# Changing a nanobody against a PEGA domain-containing protein

The target, a PEGA domain-containing protein from Massilia arenosa: MSKGSGNAVAKSASKPVAKTGRVSLAVLPWGSVTVDGASKGVTPPLKTLNLAPGRHEIKITNPAYAPYTATVTVDEGKTVTVARNFAAPN

The starting nanobody binder, numbered sequentially rather than by an antibody scheme: EVQLVESGGGLVQPGGSLRLSCTASGMIVSNNVMGWYRQAPGNQRELAATIFNSGYTFYADSVKGRFTISRDKNTVYLQMNSLKPEDTAVYYCHLADIYSDGSIKGYWGQGTQVTVSS

Folding the sequences together gives this model.
Amino acid sequence: MSKGSGNAVAKSASKPVAKTGRVSLAVLPWGSVTVDGASKGVTPPLKTLNLAPGRHEIKITNPAYAPYTATVTVDEGKTVTVARNFAAPN
Amino acid sequence: EVQLVESGGGLVQPGGSLRLSCTASGMIVSNNVMGWYRQAPGNQRELAATIFNSGYTFYADSVKGRFTISRDKNTVYLQMNSLKPEDTAVYYCHLADIYSDGSIKGYWGQGTQVTVSS
């Protein structure tokens, strides 16, 4: 089986072997997390995301509150924190 | 369609206790979060406590140590001890159904009045 760098692996349904960065989630009391339109699960227990380097839109929803959206830049081997306390007093 | 029925509110003196209950009926998914929110006159609705179907809990700082949330399947309870006048509010039950595709649907109860007064 031949493997073309980046293309052959990508076309056979596996994602490119990517160097990744990390997003640490700190959400209270809880939220459903969507990254670039794709659902990633509920935090908690979800606490970290491994994402390709670059810009990502992170949407956090909880039906008792207005949605929260953050745009983050993920750098290879680094961690950025996305925090939202929905329960904070206004 | 989900329906939430609260009970247990009432009038109580400072330092007293009340136990709220809320039963959810209808199409409820297994991955869900129930909770209690409260709204005093002139204020925004605020969280008091939440509990996941897994048992994980969260409390607002203003009630921590005095209120205890618990659940039995689709019934959630709020044990409110050491009640203060500032706890006076309408208490609302909330249920969030969390679907496998990541979507969430939320439901509110009608509310039950809690009044803490001499």

Every structure and binding verdict here comes from computation rather than experiment.

## Tyr56Glu

Does Tyr56Glu improve the binder's affinity for the target? No, predicted affinity drops sharply. In CDR2, Tyr56 lies against the target's Pro44, whereas the mutant has no reliable pose. Aromatic rings pair well with proline, and a charged glutamate is probably a poor substitute.

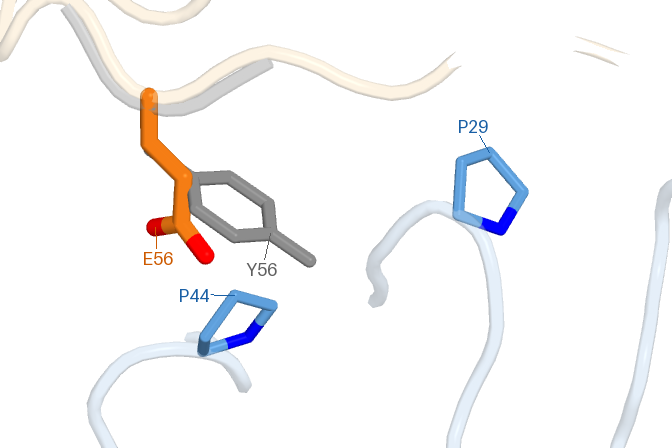
Tyr56Glu overlaid on the earlier pose near Pro29 and Pro44, with the old side chain gray, the new one orange and target residues blue. Dashes in these pictures mark polar contacts in a single prediction; a bond that most other predictions lack is treated as absent in the text.

## Phe58Gly

Which way does Phe58Gly move binding? Steeply downward, by prediction. Phe58, also in CDR2, covers the target's Leu28 and Pro29. Glycine has no side chain to bury these nonpolar groups, which may explain why the mutant cannot be placed with confidence.

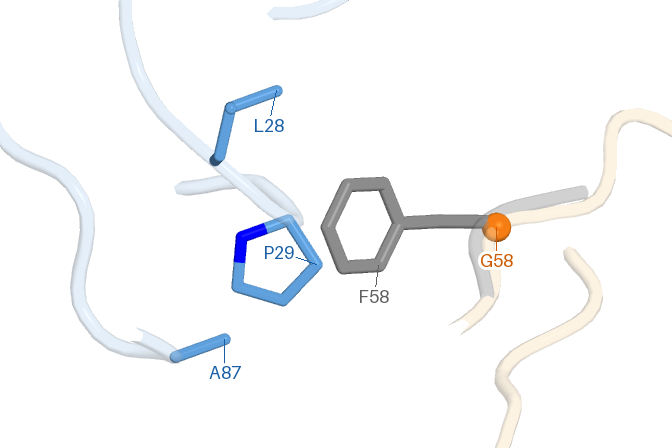
Phe58Gly overlaid on the earlier pose near the target's Leu28, Pro29 and Ala87.

## Ile98Met

Does Ile98Met bind more tightly than the best design so far? No, modelled binding is much weaker. Ile98 in CDR3 meets the target's Trp30 and Val42, but with methionine the pose is uncertain. Both are hydrophobic, so isoleucine's compact, branched shape seems to matter.

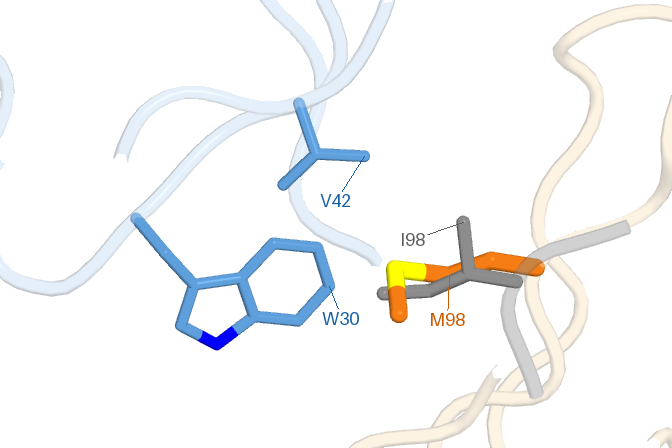
Ile98Met beside the target's Trp30 and Val42.

## Phe52Tyr

Is Phe52Tyr a gain, a loss or a wash? A large predicted loss. Phe52 in CDR2 rests on the target's Trp30 and Val42, and adding just a hydroxyl leaves no dependable pose. This nonpolar spot may offer that group neither room nor a partner.

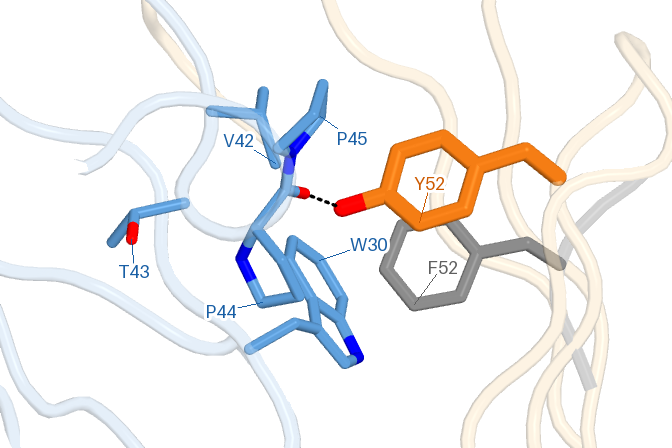
Phe52Tyr with the target's Trp30, Val42 and Pro44.

## His94Gly

Compared with the best design so far, does His94Gly have improved binding? No, computed binding declines. His94, at the base of CDR3, touches the target's Pro63 and Ala64. The mutant's placement is unclear, but removing the ring plausibly leaves a gap.

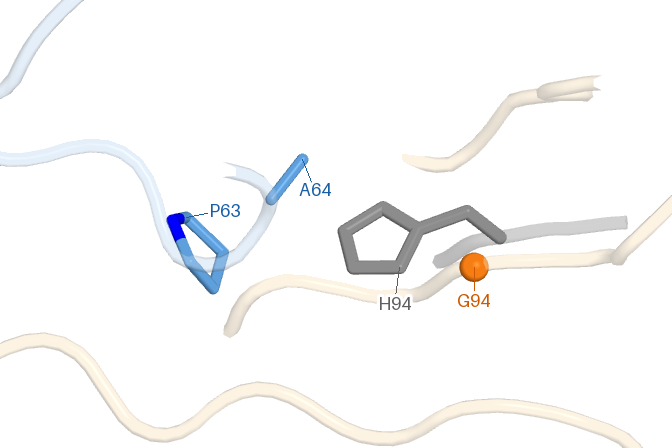
His94Gly next to the target's Pro63 and Ala64.

## Gly106Trp

Does Gly106Trp raise affinity? No, predicted affinity falls a long way. Gly106 in CDR3 only grazes the target's Pro63, and the mutant finds no convincing pose. Tryptophan's double ring is probably too large for the space.

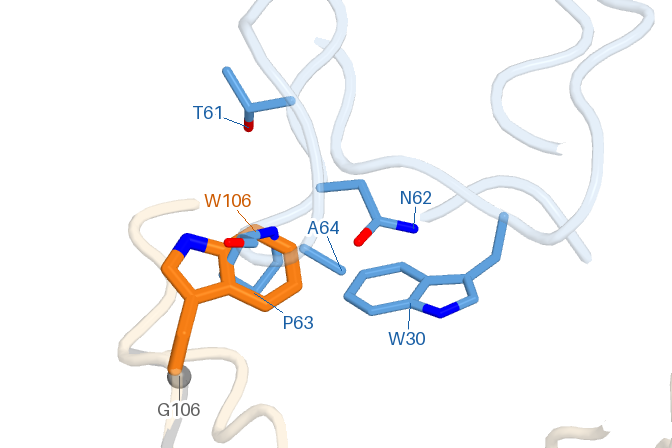
Gly106Trp overlaid on the earlier pose near the target's Trp30, Pro63 and Ala64.

## Val33Ile/Ala96Val/Gly106Ser

In which direction does Val33Ile/Ala96Val/Gly106Ser shift binding? Upward: predicted binding improves, and this mutant becomes the best design so far. Ile33 in CDR1 and Val96 in CDR3 keep their predecessors' contacts with the target's Trp30, while Ser106 presses against its Pro63. However, binder position 96 loses Pro63, and the binder's Ile98 loses Trp30. Slightly larger side chains may fill the interface better, though no single change can be credited.

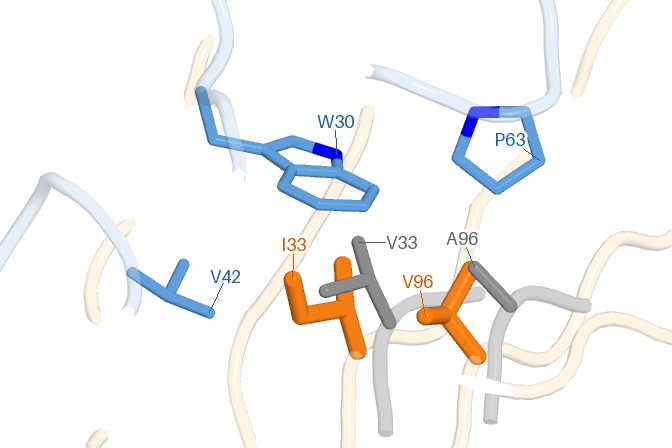
Ala96Val and Val33Ile with the target's Trp30, Val42 and Pro63.

## Phe58Trp

Does Phe58Trp bind more tightly than this new best design? No, it is expected to bind more weakly. Phe58 now spans the target's Leu28, Pro29 and Ala87, and tryptophan gives up Leu28. The binder's Leu47 gains a backbone hydrogen bond to the target's Tyr65, but that apparently cannot offset the larger ring's poorer fit.

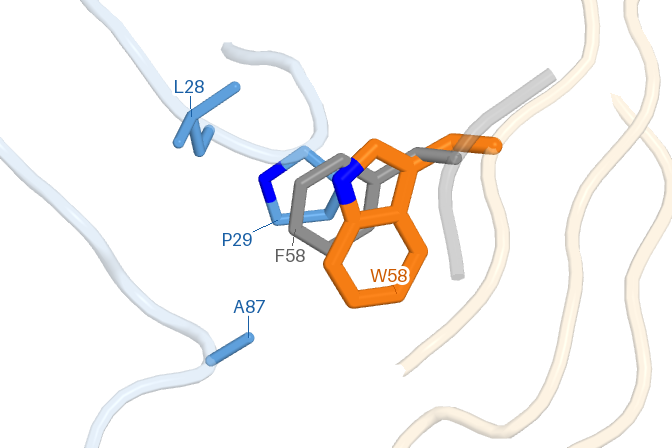
Phe58Trp against the target's Leu28, Pro29 and Ala87.

## Asn53Thr

Gain, loss or wash for Asn53Thr? A predicted gain, and the change is kept. Neither residue at this CDR2 position contacts the target consistently, so contacts do not explain the result. Threonine's branched side chain might steady the loop beside the binder's Phe52.

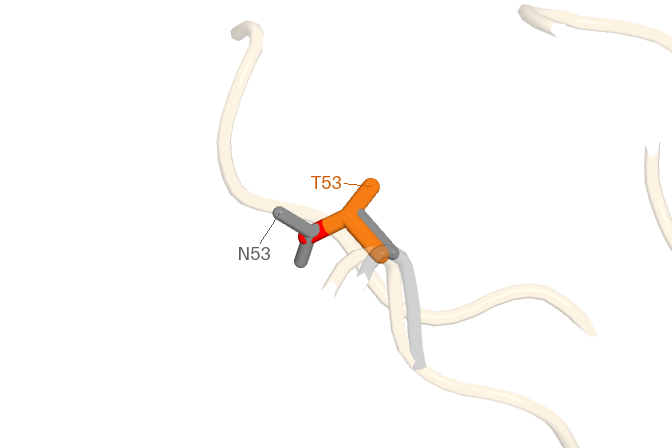
Asn53Thr, with no target residue close enough to draw.

## Phe58Tyr

Does Phe58Tyr improve on the best design so far? No, modelled binding is on a par, and phenylalanine stays. Tyrosine preserves the contacts with the target's Leu28, Pro29 and Ala87. A six-membered aromatic ring appears to be what counts, with room here for a hydroxyl.

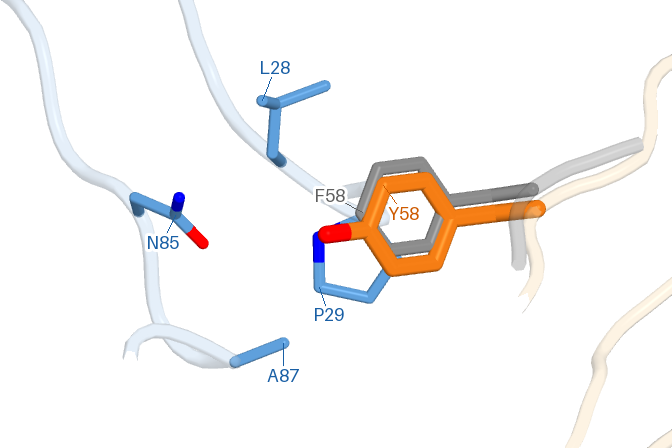
Phe58Tyr with the target's Leu28, Pro29, Asn85 and Ala87.

## Asp97Asn

Is affinity any higher with Asp97Asn? No, predicted affinity is steady, so aspartate remains. This CDR3 position has no lasting target contact before or after, and its negative charge seems dispensable.

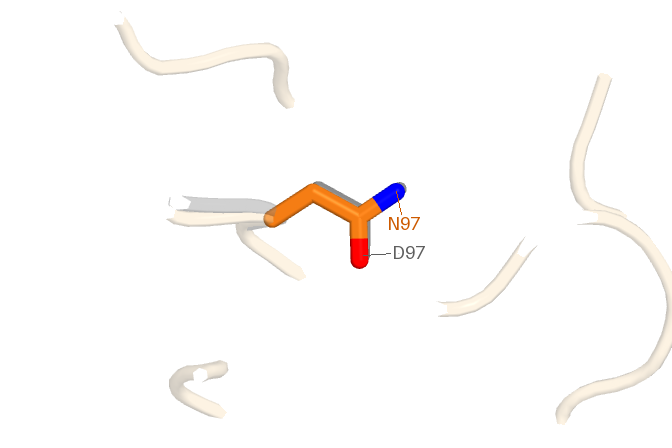
Asp97Asn, with no target residue within drawing range.

## Gly102Ala/Ser103Gly/Ser106Lys

Which way does binding go with Gly102Ala/Ser103Gly/Ser106Lys? Far downward, in the model. In CDR3, Gly102 brushes the target's Ser32 and Ser39, Ser103 brushes Ser39, and Ser106 sits against Pro63. The mutant has no trustworthy pose. Moving the glycine could reshape the loop, or lysine could crowd Pro63, but the effects cannot be separated.

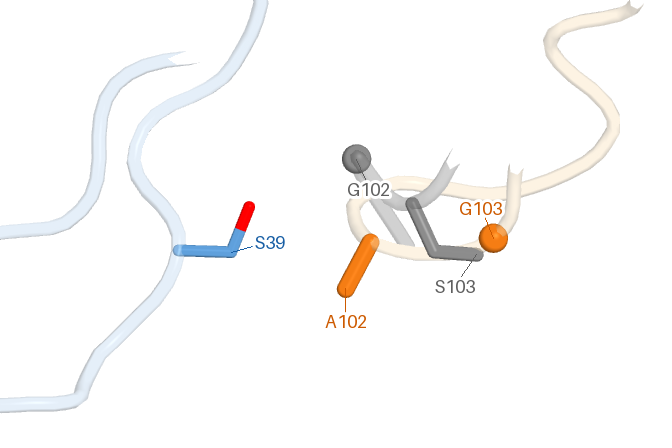
Gly102Ala and Ser103Gly overlaid on the earlier pose near the target's Ser39.

## Phe52Ile/Asp101Gln/Gly102His

Does Phe52Ile/Asp101Gln/Gly102His bind more tightly than the best design so far? No, predicted binding is far weaker. Phe52 reaches the target's Trp30, Val42 and Pro44, while Asp101 and Gly102 skim its Ser39. The mutant's pose is unresolved. Losing the ring or the flexible glycine could be responsible, though neither is isolated here.

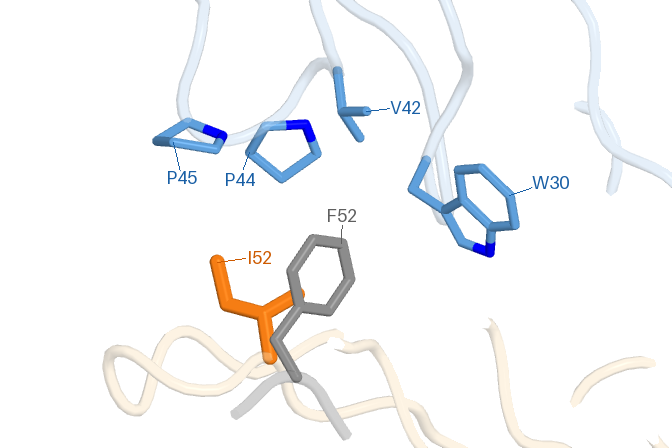
Phe52Ile with the target's Trp30, Val42 and Pro44.

## Tyr56Arg/Phe58Ile/Asp101Glu

Is Tyr56Arg/Phe58Ile/Asp101Glu a gain, a loss or a wash? A heavy computed loss. Arg56 still meets the target's Pro44 but lacks tyrosine's hydrogen bond to the Pro29 backbone. Ile58 keeps Pro29 while losing Leu28 and Ala87, and the binder's Phe52 comes away from Val42. Glu101, like aspartate, only grazes the target's Ser39. The missing rings are likely causes, though the blame cannot be divided.

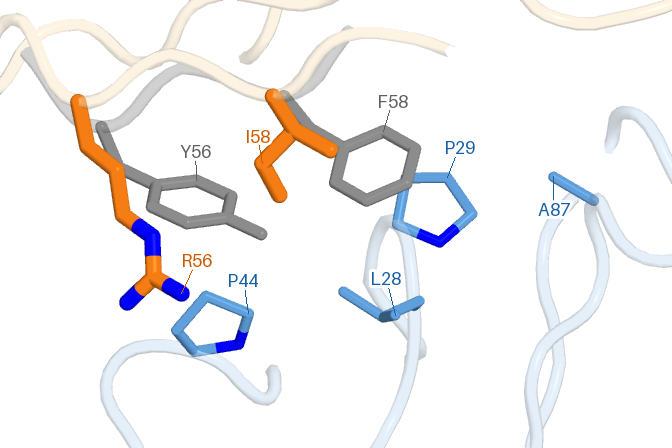
Phe58Ile and Tyr56Arg with the target's Leu28, Pro29, Pro44 and Ala87.

## Gly102Arg

Relative to the best design so far, does Gly102Arg bind better? No, predicted binding declines severely. Arginine retains glycine's faint contact with the target's Ser39 but not with Ser32, and the binder's Phe52 loses the target's Val42. The loop may need glycine's small size or backbone freedom, consistent with both earlier mutants that replace it.

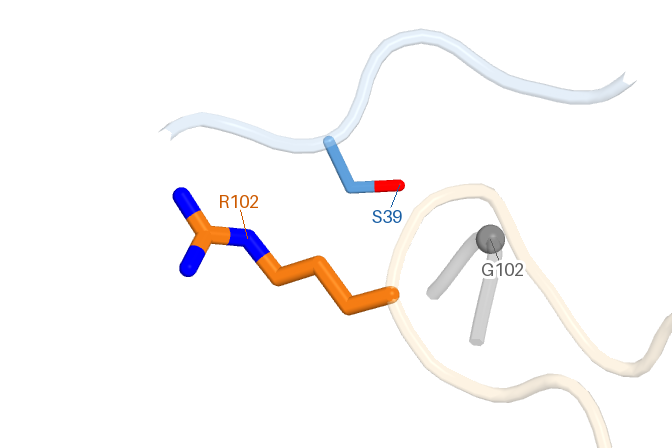
Gly102Arg near the target's Ser39.

## Lys105Pro

Does Lys105Pro improve affinity? Yes, predicted affinity rises, and the change is carried forward. Neither residue makes steady target contact, yet the binder's His94, Val96 and Ile104 gain contacts with the target's Ala64, Pro63 and Thr61, respectively. Proline restricts the backbone and may hold CDR3 in a shape that fits this target loop.

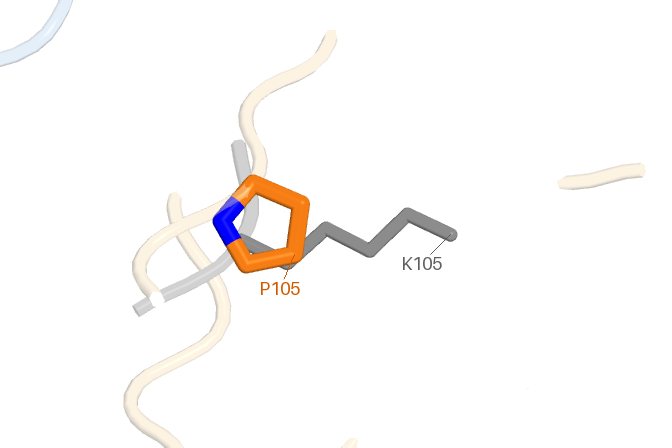
Lys105Pro, with no target residue near enough to show.

## Asp101Leu

In which direction does Asp101Leu take binding? Downward: modelled binding deteriorates. Both residues make only glancing contact with the target's Ser39, so contacts do not account for it. A hydrophobic side chain may be ill suited to this polar edge.

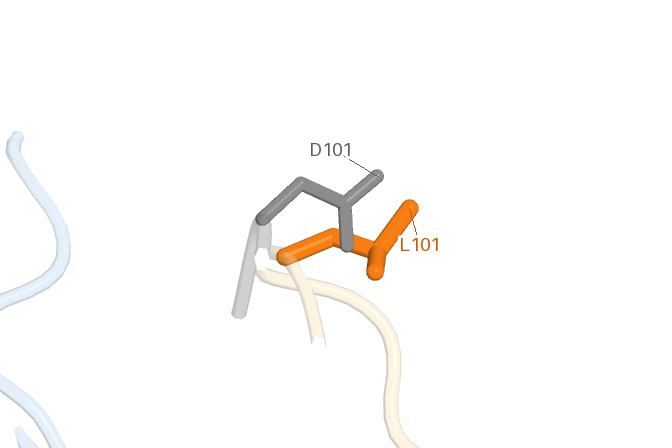
Asp101Leu, with no target residue close enough to appear.

## Thr50Trp

Does Thr50Trp bind more tightly than the best design so far? No, it is predicted to bind much more weakly. Thr50 in CDR2 lightly touches the target's Pro29 and Trp30, and the mutant yields no credible pose. Tryptophan probably overfills this spot.

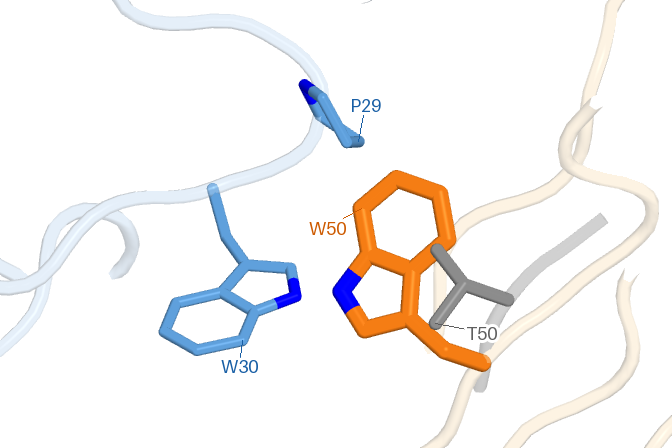
Thr50Trp beside the target's Pro29 and Trp30.

## The final design

The best design overall carries Val33Ile/Asn53Thr/Ala96Val/Lys105Pro/Gly106Ser. It has a confidently modelled interface and is predicted to bind far better than the starting nanobody.

Its sequence: EVQLVESGGGLVQPGGSLRLSCTASGMIVSNNIMGWYRQAPGNQRELAATIFTSGYTFYADSVKGRFTISRDKNTVYLQMNSLKPEDTAVYYCHLVDIYSDGSIPSYWGQGTQVTVSS

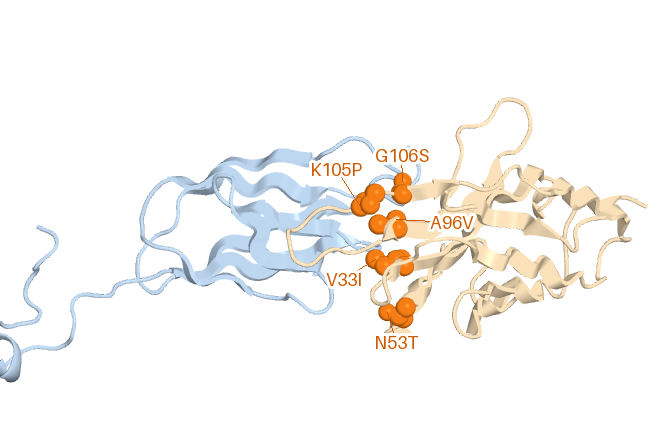
The final complex, with the target pale blue, the binder pale orange and side chains that differ from the start as orange spheres.

## What this target wants

The predictions favor closely fitted, largely nonpolar contacts. The target's Trp30 is central, surrounded by the binder's Ile33, Phe52, Val96 and Ile98. Branched aliphatic side chains suit binder positions 33, 96 and 98, and phenylalanine suits 52.

The target's prolines favor aromatic partners. Binder Tyr56 covers Pro44 and hydrogen-bonds to the Pro29 backbone, while phenylalanine or tyrosine at binder position 58 covers Leu28, Pro29 and Ala87.

The target's stretch from Thr61 to Tyr65 forms another patch, met by the binder's His94, Val96, Ile104 and Ser106 and its framework residues Tyr37 and Trp108. The predictions also favor the binder's Thr53 and Pro105, perhaps for loop shape, along with glycine at 102 and aspartate over leucine at 101.

On the binder, the predictions argue against tryptophan at 50, 58 or 106, glycine at 58 or 94, and glutamate at 56. Even the modest changes Phe52Tyr and Ile98Met carry large predicted costs, suggesting that side chains around the target's Trp30 need the right shape as well as the right chemistry.